Designing a minibinder against a Legionella antirestriction protein

The binder, a helical protein of 71 residues, covers a surface of the Legionella antirestriction protein where strands and loops lie beside a helix. Aromatic, aliphatic and charged side chains share this patch with exposed backbone.

Target sequence: MNRDRVIYKQLVLEKNRLNFLPKHVKRHVIQFENIIYYFAQSMCYQYSGGYWNFYELSNEGFFLAPALELPLEMFVDGNGFNGFVSAEALGVIVTLFSLNGISGQQDDDFLIDKYYALRDFALQHPERDLILLAID

Starting binder sequence: NKEEAREARLEIYLLYKKARAAINNEDLEAADEALEEFKTYMAEVREENPSVYDKLKLLQIALEEAVAELQ

The two are predicted to dock like this:
């Protein structure tokens, strides 16, 4: 267990938002945007659009999370997970699903590295057990 | 019914957060109390909403392991 190496998140400032997705998913920006919004809508009935916070991770990973403050109920059809999570945990979950969903194309090794960088953050997250159930 | 199952899932989440907060603060007394509260509620869920229990029972195991690591 890598408990001695804390992975820190950093909120992306407004001036840096335009370059965020190109930096982390390269040519797959449009595909990534489509699939993450699809996952958020399909897995969380409380999500109806809105602002997303973007986060850089100190291990070069990233995630996006809806700017919501209420517990969100998630249902993941593939594994049957049904439970409440924070908006940040929802963001980690749907970002992981999205990275997996666009993998197998060009830049596959790069996207796989992004997936595992975010998964390492999830393992240190206060809601790690819920995140792991949701992505199982 | 669906409303009862939803209420159980929300309460499990709130009790899990309480236990994780105490564990993260390394407050063993608070963590022990929160874990016992979580276990008591999960026993009720097992009786009244067994499908909810089956899907979320691994949270109890995870909390038990985390509290044991504090000791």
């Amino acid at each position: 267990m890598n408990r001695d190496r804390v992975i820190y998140k950093q909120l992306v400032l407004e001036k840096n938002r335009l370059n965020f997705l190109p930096k982390h998913v390269k040519r797959h920006v449009i595909q990534f945007e489509n699939i993450i919004y699809y996952f958020a809508q399909s897995m969380c009935y409380q999500y109806s659009g809105g602002y997303w916070n973007f986060y850089e991770l100190s291990n070069e990973g990233f995630f996006l999370a809806p700017a919501l403050e209420l517990p969100l109920e998630m249902f993941v059809d593939g594994n049957g997970f049904n439970g409440f999570v924070s908006a940040e945990a929802l963001g980690v979950i749907v970002t992981l699903f999205s990275l997996n969903g666009i993998s197998g194309q060009q830049d596959d090794d790069f996207l796989i590295d992004k997936y595992y960088a975010l998964r390492d953050f999830a393992l240190q997250h206060p809601e790690r057990d819920l995140i792991l159930l949701a992505i199982d | 019914n669906k409303e009862e199952a939803r209420e159980a899932r929300l309460e499990i989440y709130l009790l899990y957060k309480k236990a994780r907060a105490a564990i993260n603060n390394e407050d063993l007394e608070a963590a022990d109390e929160a874990l016992e509260e979580f276990k008591t509620y999960m026993a009720e869920v097992r009786e009244e909403n067994p499908s909810v229990y089956d899907k979320l029972k691994l949270l109890q195991i995870a909390l038990e392991e985390a509290v044991a690591e504090l000791q």

All structures and binding effects here are computed, not measured, and may be mistaken. Each design makes replacements in the binder and is compared with the reference, the best design so far, initially the starting sequence.

1. Is R6Y likely to harm binding? Result: Yes, it is predicted to be harmful. In binder helix 1, R6 forms a salt bridge with target E73 and rests against target F84. Tyrosine cannot supply the positive charge, which may explain why this design has no reliable placement on the target.

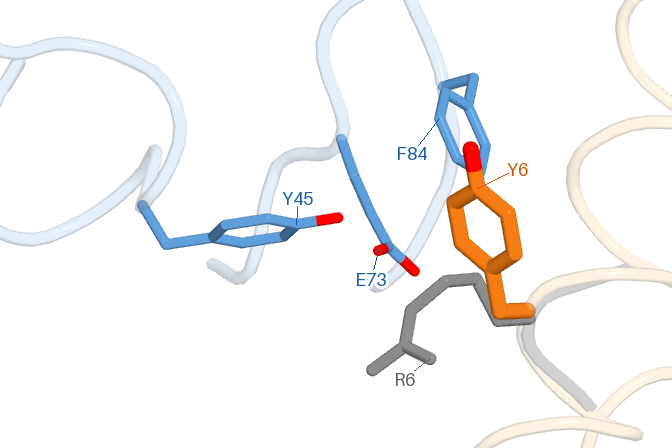
R6Y overlaid on the reference pose, with the old side chain gray, the new one orange and target Y45, E73 and F84 blue. Each close-up shows one of several predicted models, with close polar atoms joined by dashes; the text goes by what most predictions agree on, which may be fewer bonds.

2. Suppose L10V/L59W were present. Would the binder be poorer? Result: Yes, far poorer in the prediction. L10 in helix 1 lies against target P71 and F84, and L59 in helix 3 against target D129, L130 and L133. No convincing complex emerges. Valine may be too short or tryptophan too bulky, but their effects cannot be separated.

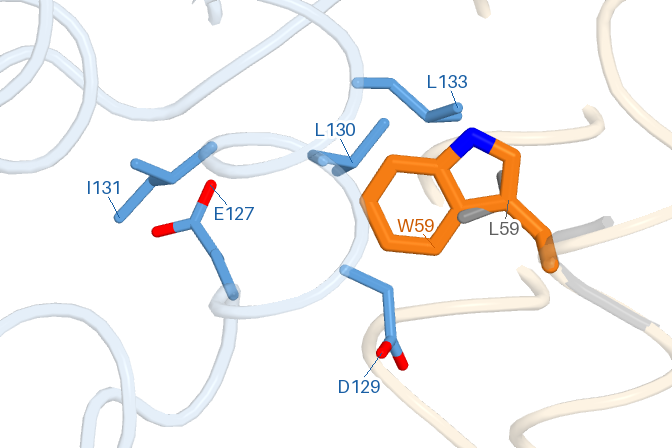
L59W overlaid on the reference pose, near target D129, L130 and L133.

3. Does N24W/A62F lose or gain affinity relative to the reference? Result: It gains greatly in predicted affinity and becomes the reference. In helix 3, F62 keeps alanine's contact with target D129 and also reaches target L133, while position 24 in helix 1 merely goes from grazing target P126 to grazing Q124. Binder Y13 adds packing and a hydrogen bond with target E127, binder R20 meets target R128, and binder R9 loses its hydrogen bond to target N82. Broader packing may explain the gain, but neither replacement can take the credit alone.

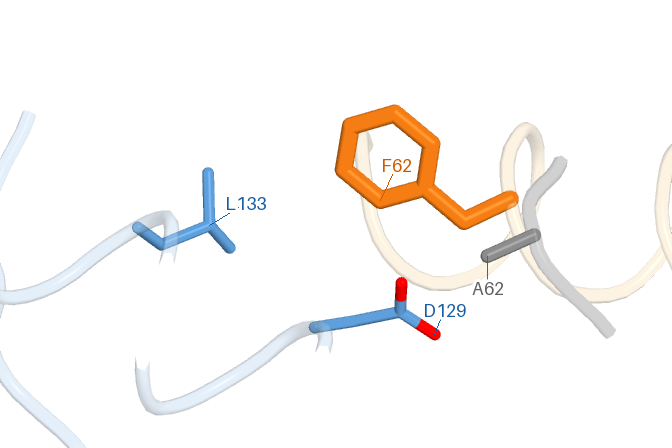
A62F beside target D129 and L133.

4. Where does W24D belong: stronger binder, weaker binder or no change? Result: A stronger binder is predicted, and D24 joins F62 in the reference. Tryptophan only skims target Q124, whereas aspartate forms a salt bridge with target R128, a likely source of the gain. Binder Y16 also recovers a hydrogen bond to the backbone of target P126.

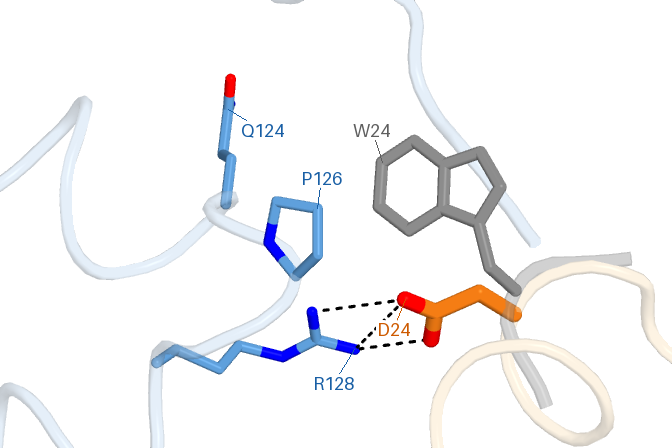
W24D with target Q124, P126 and R128.

5. Is R9P/L10E likely to harm binding? Result: Yes, the predicted harm is large, and the binder's position becomes uncertain. In helix 1, R9 pairs with target E73 and leans on target N82 and F84, while L10 covers target P71 and F84. Proline may disturb the helix as well as remove the salt bridge, and glutamate probably suits the nonpolar patch poorly.

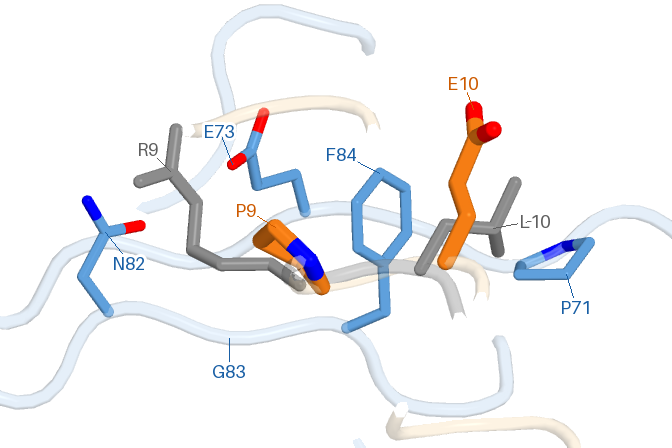
R9P/L10E overlaid on the reference pose, near target P71, E73, N82 and F84.

6. Suppose F62A were present. Would the binder be poorer? Result: No, it is predicted to be about as good, and the reference keeps F62. Alanine still meets target D129 but no longer reaches target L133. The ring therefore seems dispensable with D24 present, a caution against crediting it with the gain in design 3.

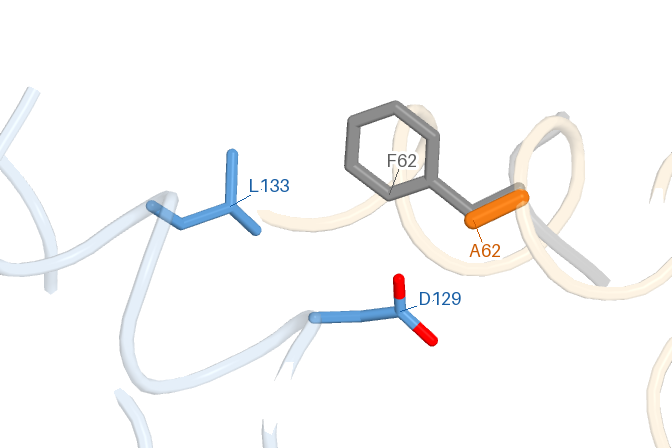
F62A beside target D129 and L133.

7. Does K17T/E26D lose or gain affinity? Result: Neither gain nor loss is predicted. Position 17 in helix 1 has no lasting target contact as lysine or threonine, and either acid at binder loop position 26 just brushes target M1. There is apparently little to lose.

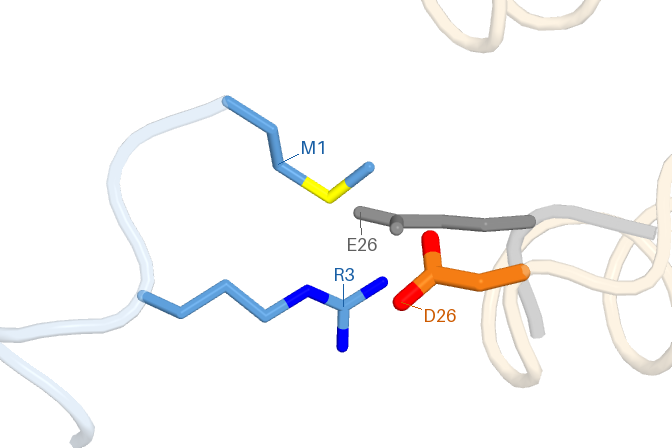
E26D with target M1 and R3.

8. Which bin fits L58K/F62A: stronger, weaker or no change? Result: No change is expected. In helix 3, K58 lies against target L133 as leucine does, plausibly using the hydrocarbon part of its side chain. Binder A62 again retains contact with target D129 alone.

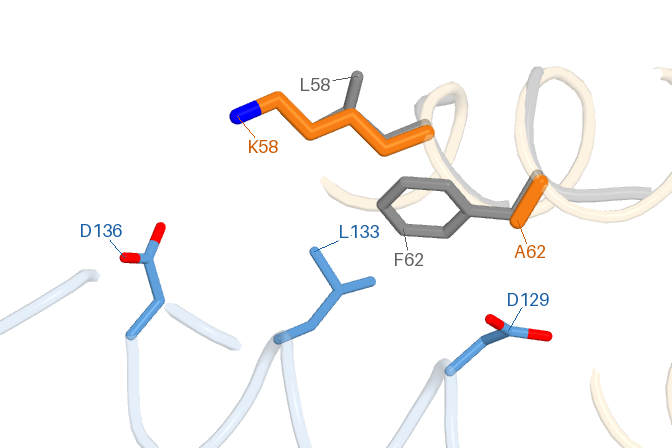
L58K/F62A with target D129, L133 and D136.

9. Is L56V/L58F likely to harm binding? Result: Yes, weaker binding is predicted. In helix 3, position 56 stays at the fringe of target F81 and N82, while F58 makes only glancing contact with target L133, where leucine sits closely. The rigid ring may fit less well, though valine, which favors helices less than leucine, could contribute.

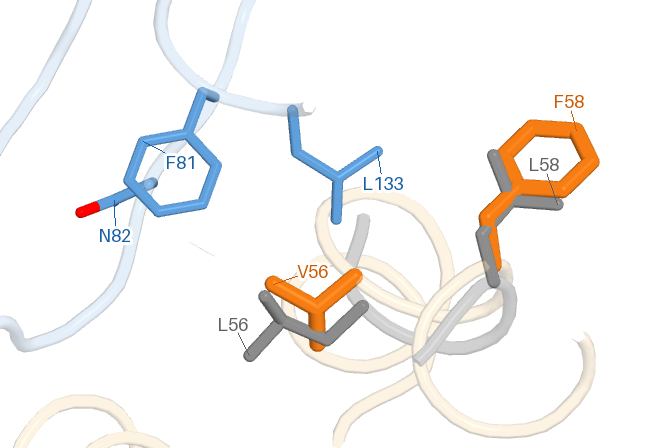
L56V/L58F with target F81, N82 and L133.

10. Suppose A5E/K55R were present. Would binding suffer? Result: No, modelled binding is about as good as before. Position 5 in helix 1 makes no sustained contact either way. In helix 3, R55 turns lysine's faint contacts into a hydrogen bond to the backbone of target G80, and L56 settles against target F81. However, binder R6 loses its bonds to target Y45 and E73, so gains and losses may cancel.

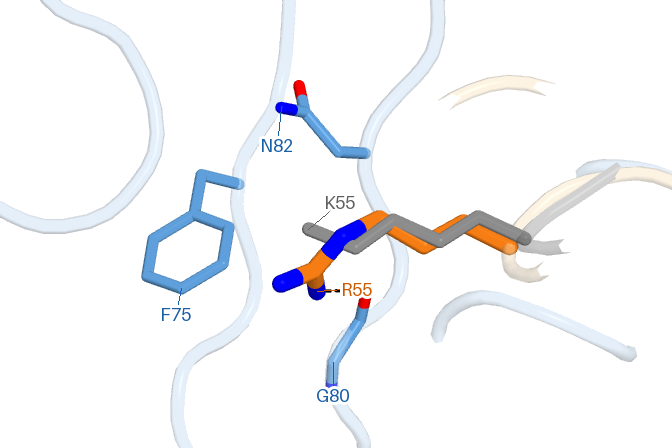
K55R with target F75, G80 and N82.

11. Does Y16E lose or gain affinity? Result: It loses a great deal of predicted affinity. Y16 in helix 1 nestles against target E127, D129 and L130, hydrogen bonding to the P126 backbone and to both backbone and side chain of D129. Glutamate instead puts a negative charge beside that aspartate. Binder Y13 also loses its hold on target S86 and E127, suggesting that the disruption spreads along the helix.

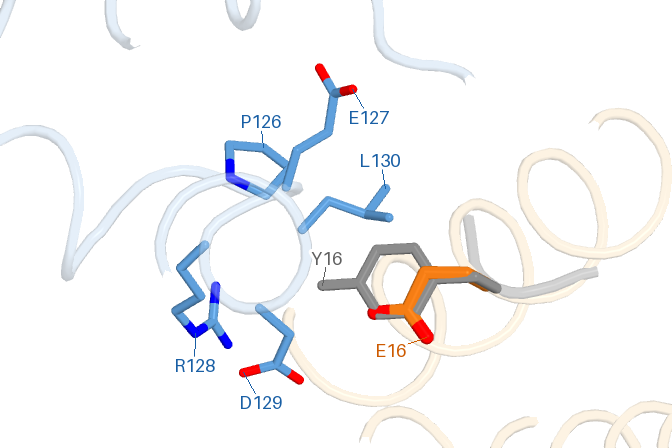
Y16E with target P126, E127, D129 and L130.

12. Is R20E/L56R a stronger binder, a weaker one or unchanged? Result: A far weaker binder is predicted, with no dependable bound arrangement. R20 in helix 1 contacts target P126 and R128 and, despite the nearby positive charge, forms a salt bridge with target D129. Glutamate there could repel D129. Binder R56 may also contribute by bringing charge where leucine skirts target F81 and N82.

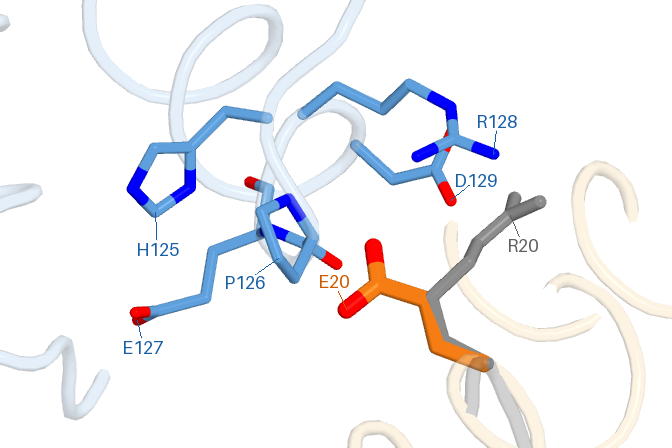
R20E overlaid on the reference pose, near target P126, R128 and D129.

13. Is K55Y likely to harm binding? Result: Yes, computed binding weakens. Lysine in helix 3 only grazes target F75, G80 and N82, whereas tyrosine presses against the latter two and hydrogen bonds to the G80 backbone. These added contacts do not explain the loss.

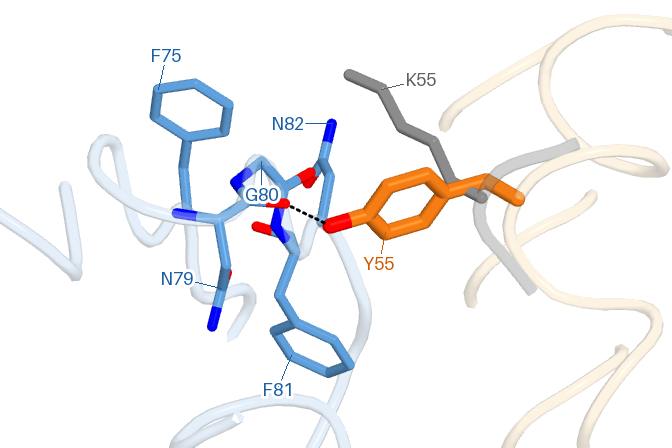
K55Y with target F75, G80 and N82.

14. Suppose L10F were present. Would the binder be poorer? Result: No, it is expected to bind about as well. Phenylalanine covers target P71 and F84 just as leucine does, although binder Y13 loses its packing against target E127. This patch appears to accept a larger nonpolar side chain without rewarding it.

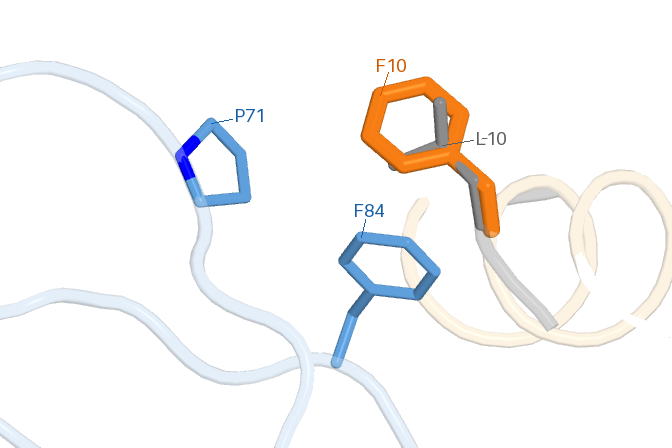
L10F beside target P71 and F84.

15. Does Y16L/K55Y lose or gain affinity? Result: Predicted affinity falls sharply, and the binder cannot be placed with certainty. Leucine lacks the hydroxyl that Y16 offers to target P126 and D129. K55Y, near target G80, is already unfavorable alone, but the larger loss here suggests that Y16L adds damage.

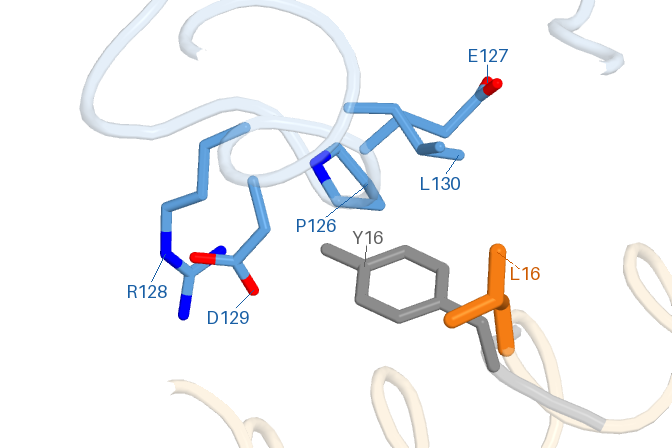
Y16L overlaid on the reference pose, near target P126, E127, D129 and L130.

16. Where does L58E belong: stronger, weaker or no change? Result: No change is predicted. Glutamate preserves the contact with target L133. Leucine, lysine and glutamate all serve here, so a nonaromatic carbon chain may matter more than charge.

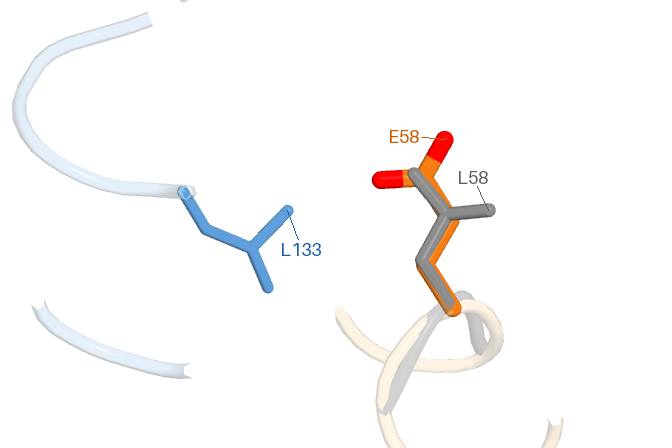
L58E beside target L133.

17. Is R9K/Y13E likely to harm binding? Result: Yes, severe harm is predicted, and the binder sits differently. Y13 in helix 1 spans target P71, F84, V85, E127 and L130, with hydrogen bonds to E127 and the S86 backbone. Glutamate gives these up and lands near the similarly charged target E73. Binder K9 keeps the salt bridge to E73 but not arginine's packing against target N82 and F84. Losing the tyrosine plausibly dominates, though neither replacement is tested alone.

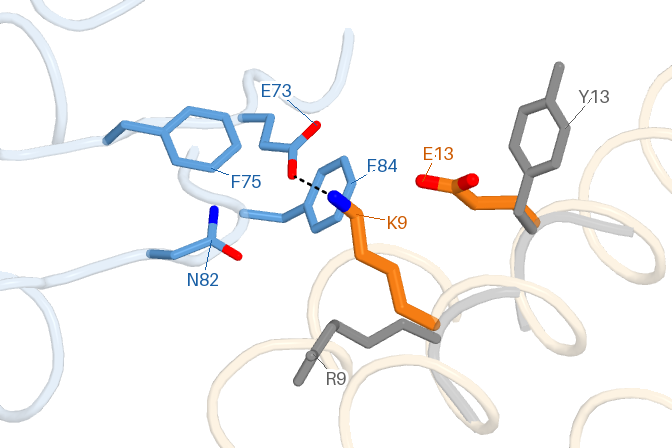
R9K/Y13E with the old binder overlaid on the new pose, near target E73, F75, N82 and F84.

18. Suppose R6E/R20M were present. Would the binder be poorer? Result: Yes, much poorer by prediction, with no well-defined complex. Binder R6 bonds to target Y45 and E73, and glutamate could turn the attraction to E73 into repulsion. Binder M20 cannot keep the salt bridge with target D129. Either loss, or both, may be responsible.

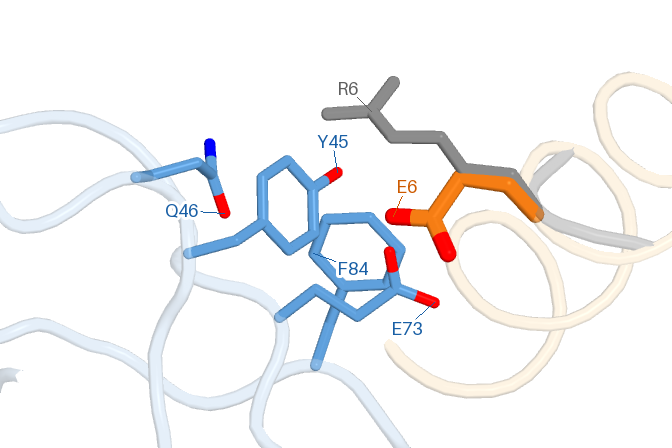
R6E overlaid on the reference pose, near target Y45, E73 and F84.

The best overall is design 4, which differs from the start by N24D/A62F. It is predicted to bind far better than the start, and its interface is modelled with confidence.

Final binder sequence: NKEEAREARLEIYLLYKKARAAIDNEDLEAADEALEEFKTYMAEVREENPSVYDKLKLLQIFLEEAVAELQ

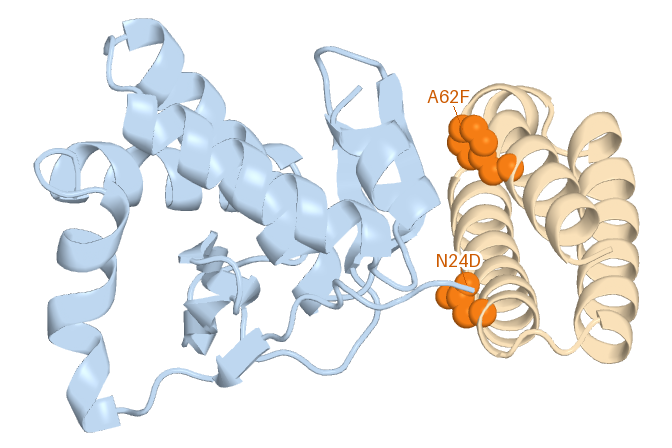
The final complex, with the target pale blue, the binder pale orange and the N24D/A62F side chains as orange spheres.

What does this target want from a binder? The predictions favor an interface carried mainly by helix 1, with tyrosines at 13 and 16 combining packing and hydrogen bonds. Around them, they favor complementary charges: arginines at 6 and 9 for target E73, arginine at 20 for target D129, and aspartate at 24 for target R128. Position 10 suits leucine or phenylalanine. In helix 3, L59 covers target L130 and L133, while 58 accepts leucine, lysine or glutamate and 62 accepts phenylalanine or alanine. Support for positions 9, 13, 20 and 59 is less direct, since they change only in paired replacements.

The predictions disfavor acids facing target E73 or D129, and tyrosine at 6 or 55. Paired replacements also argue, less firmly, against proline at 9, charge at 10, leucine at 16 and aromatic rings at 58 or 59.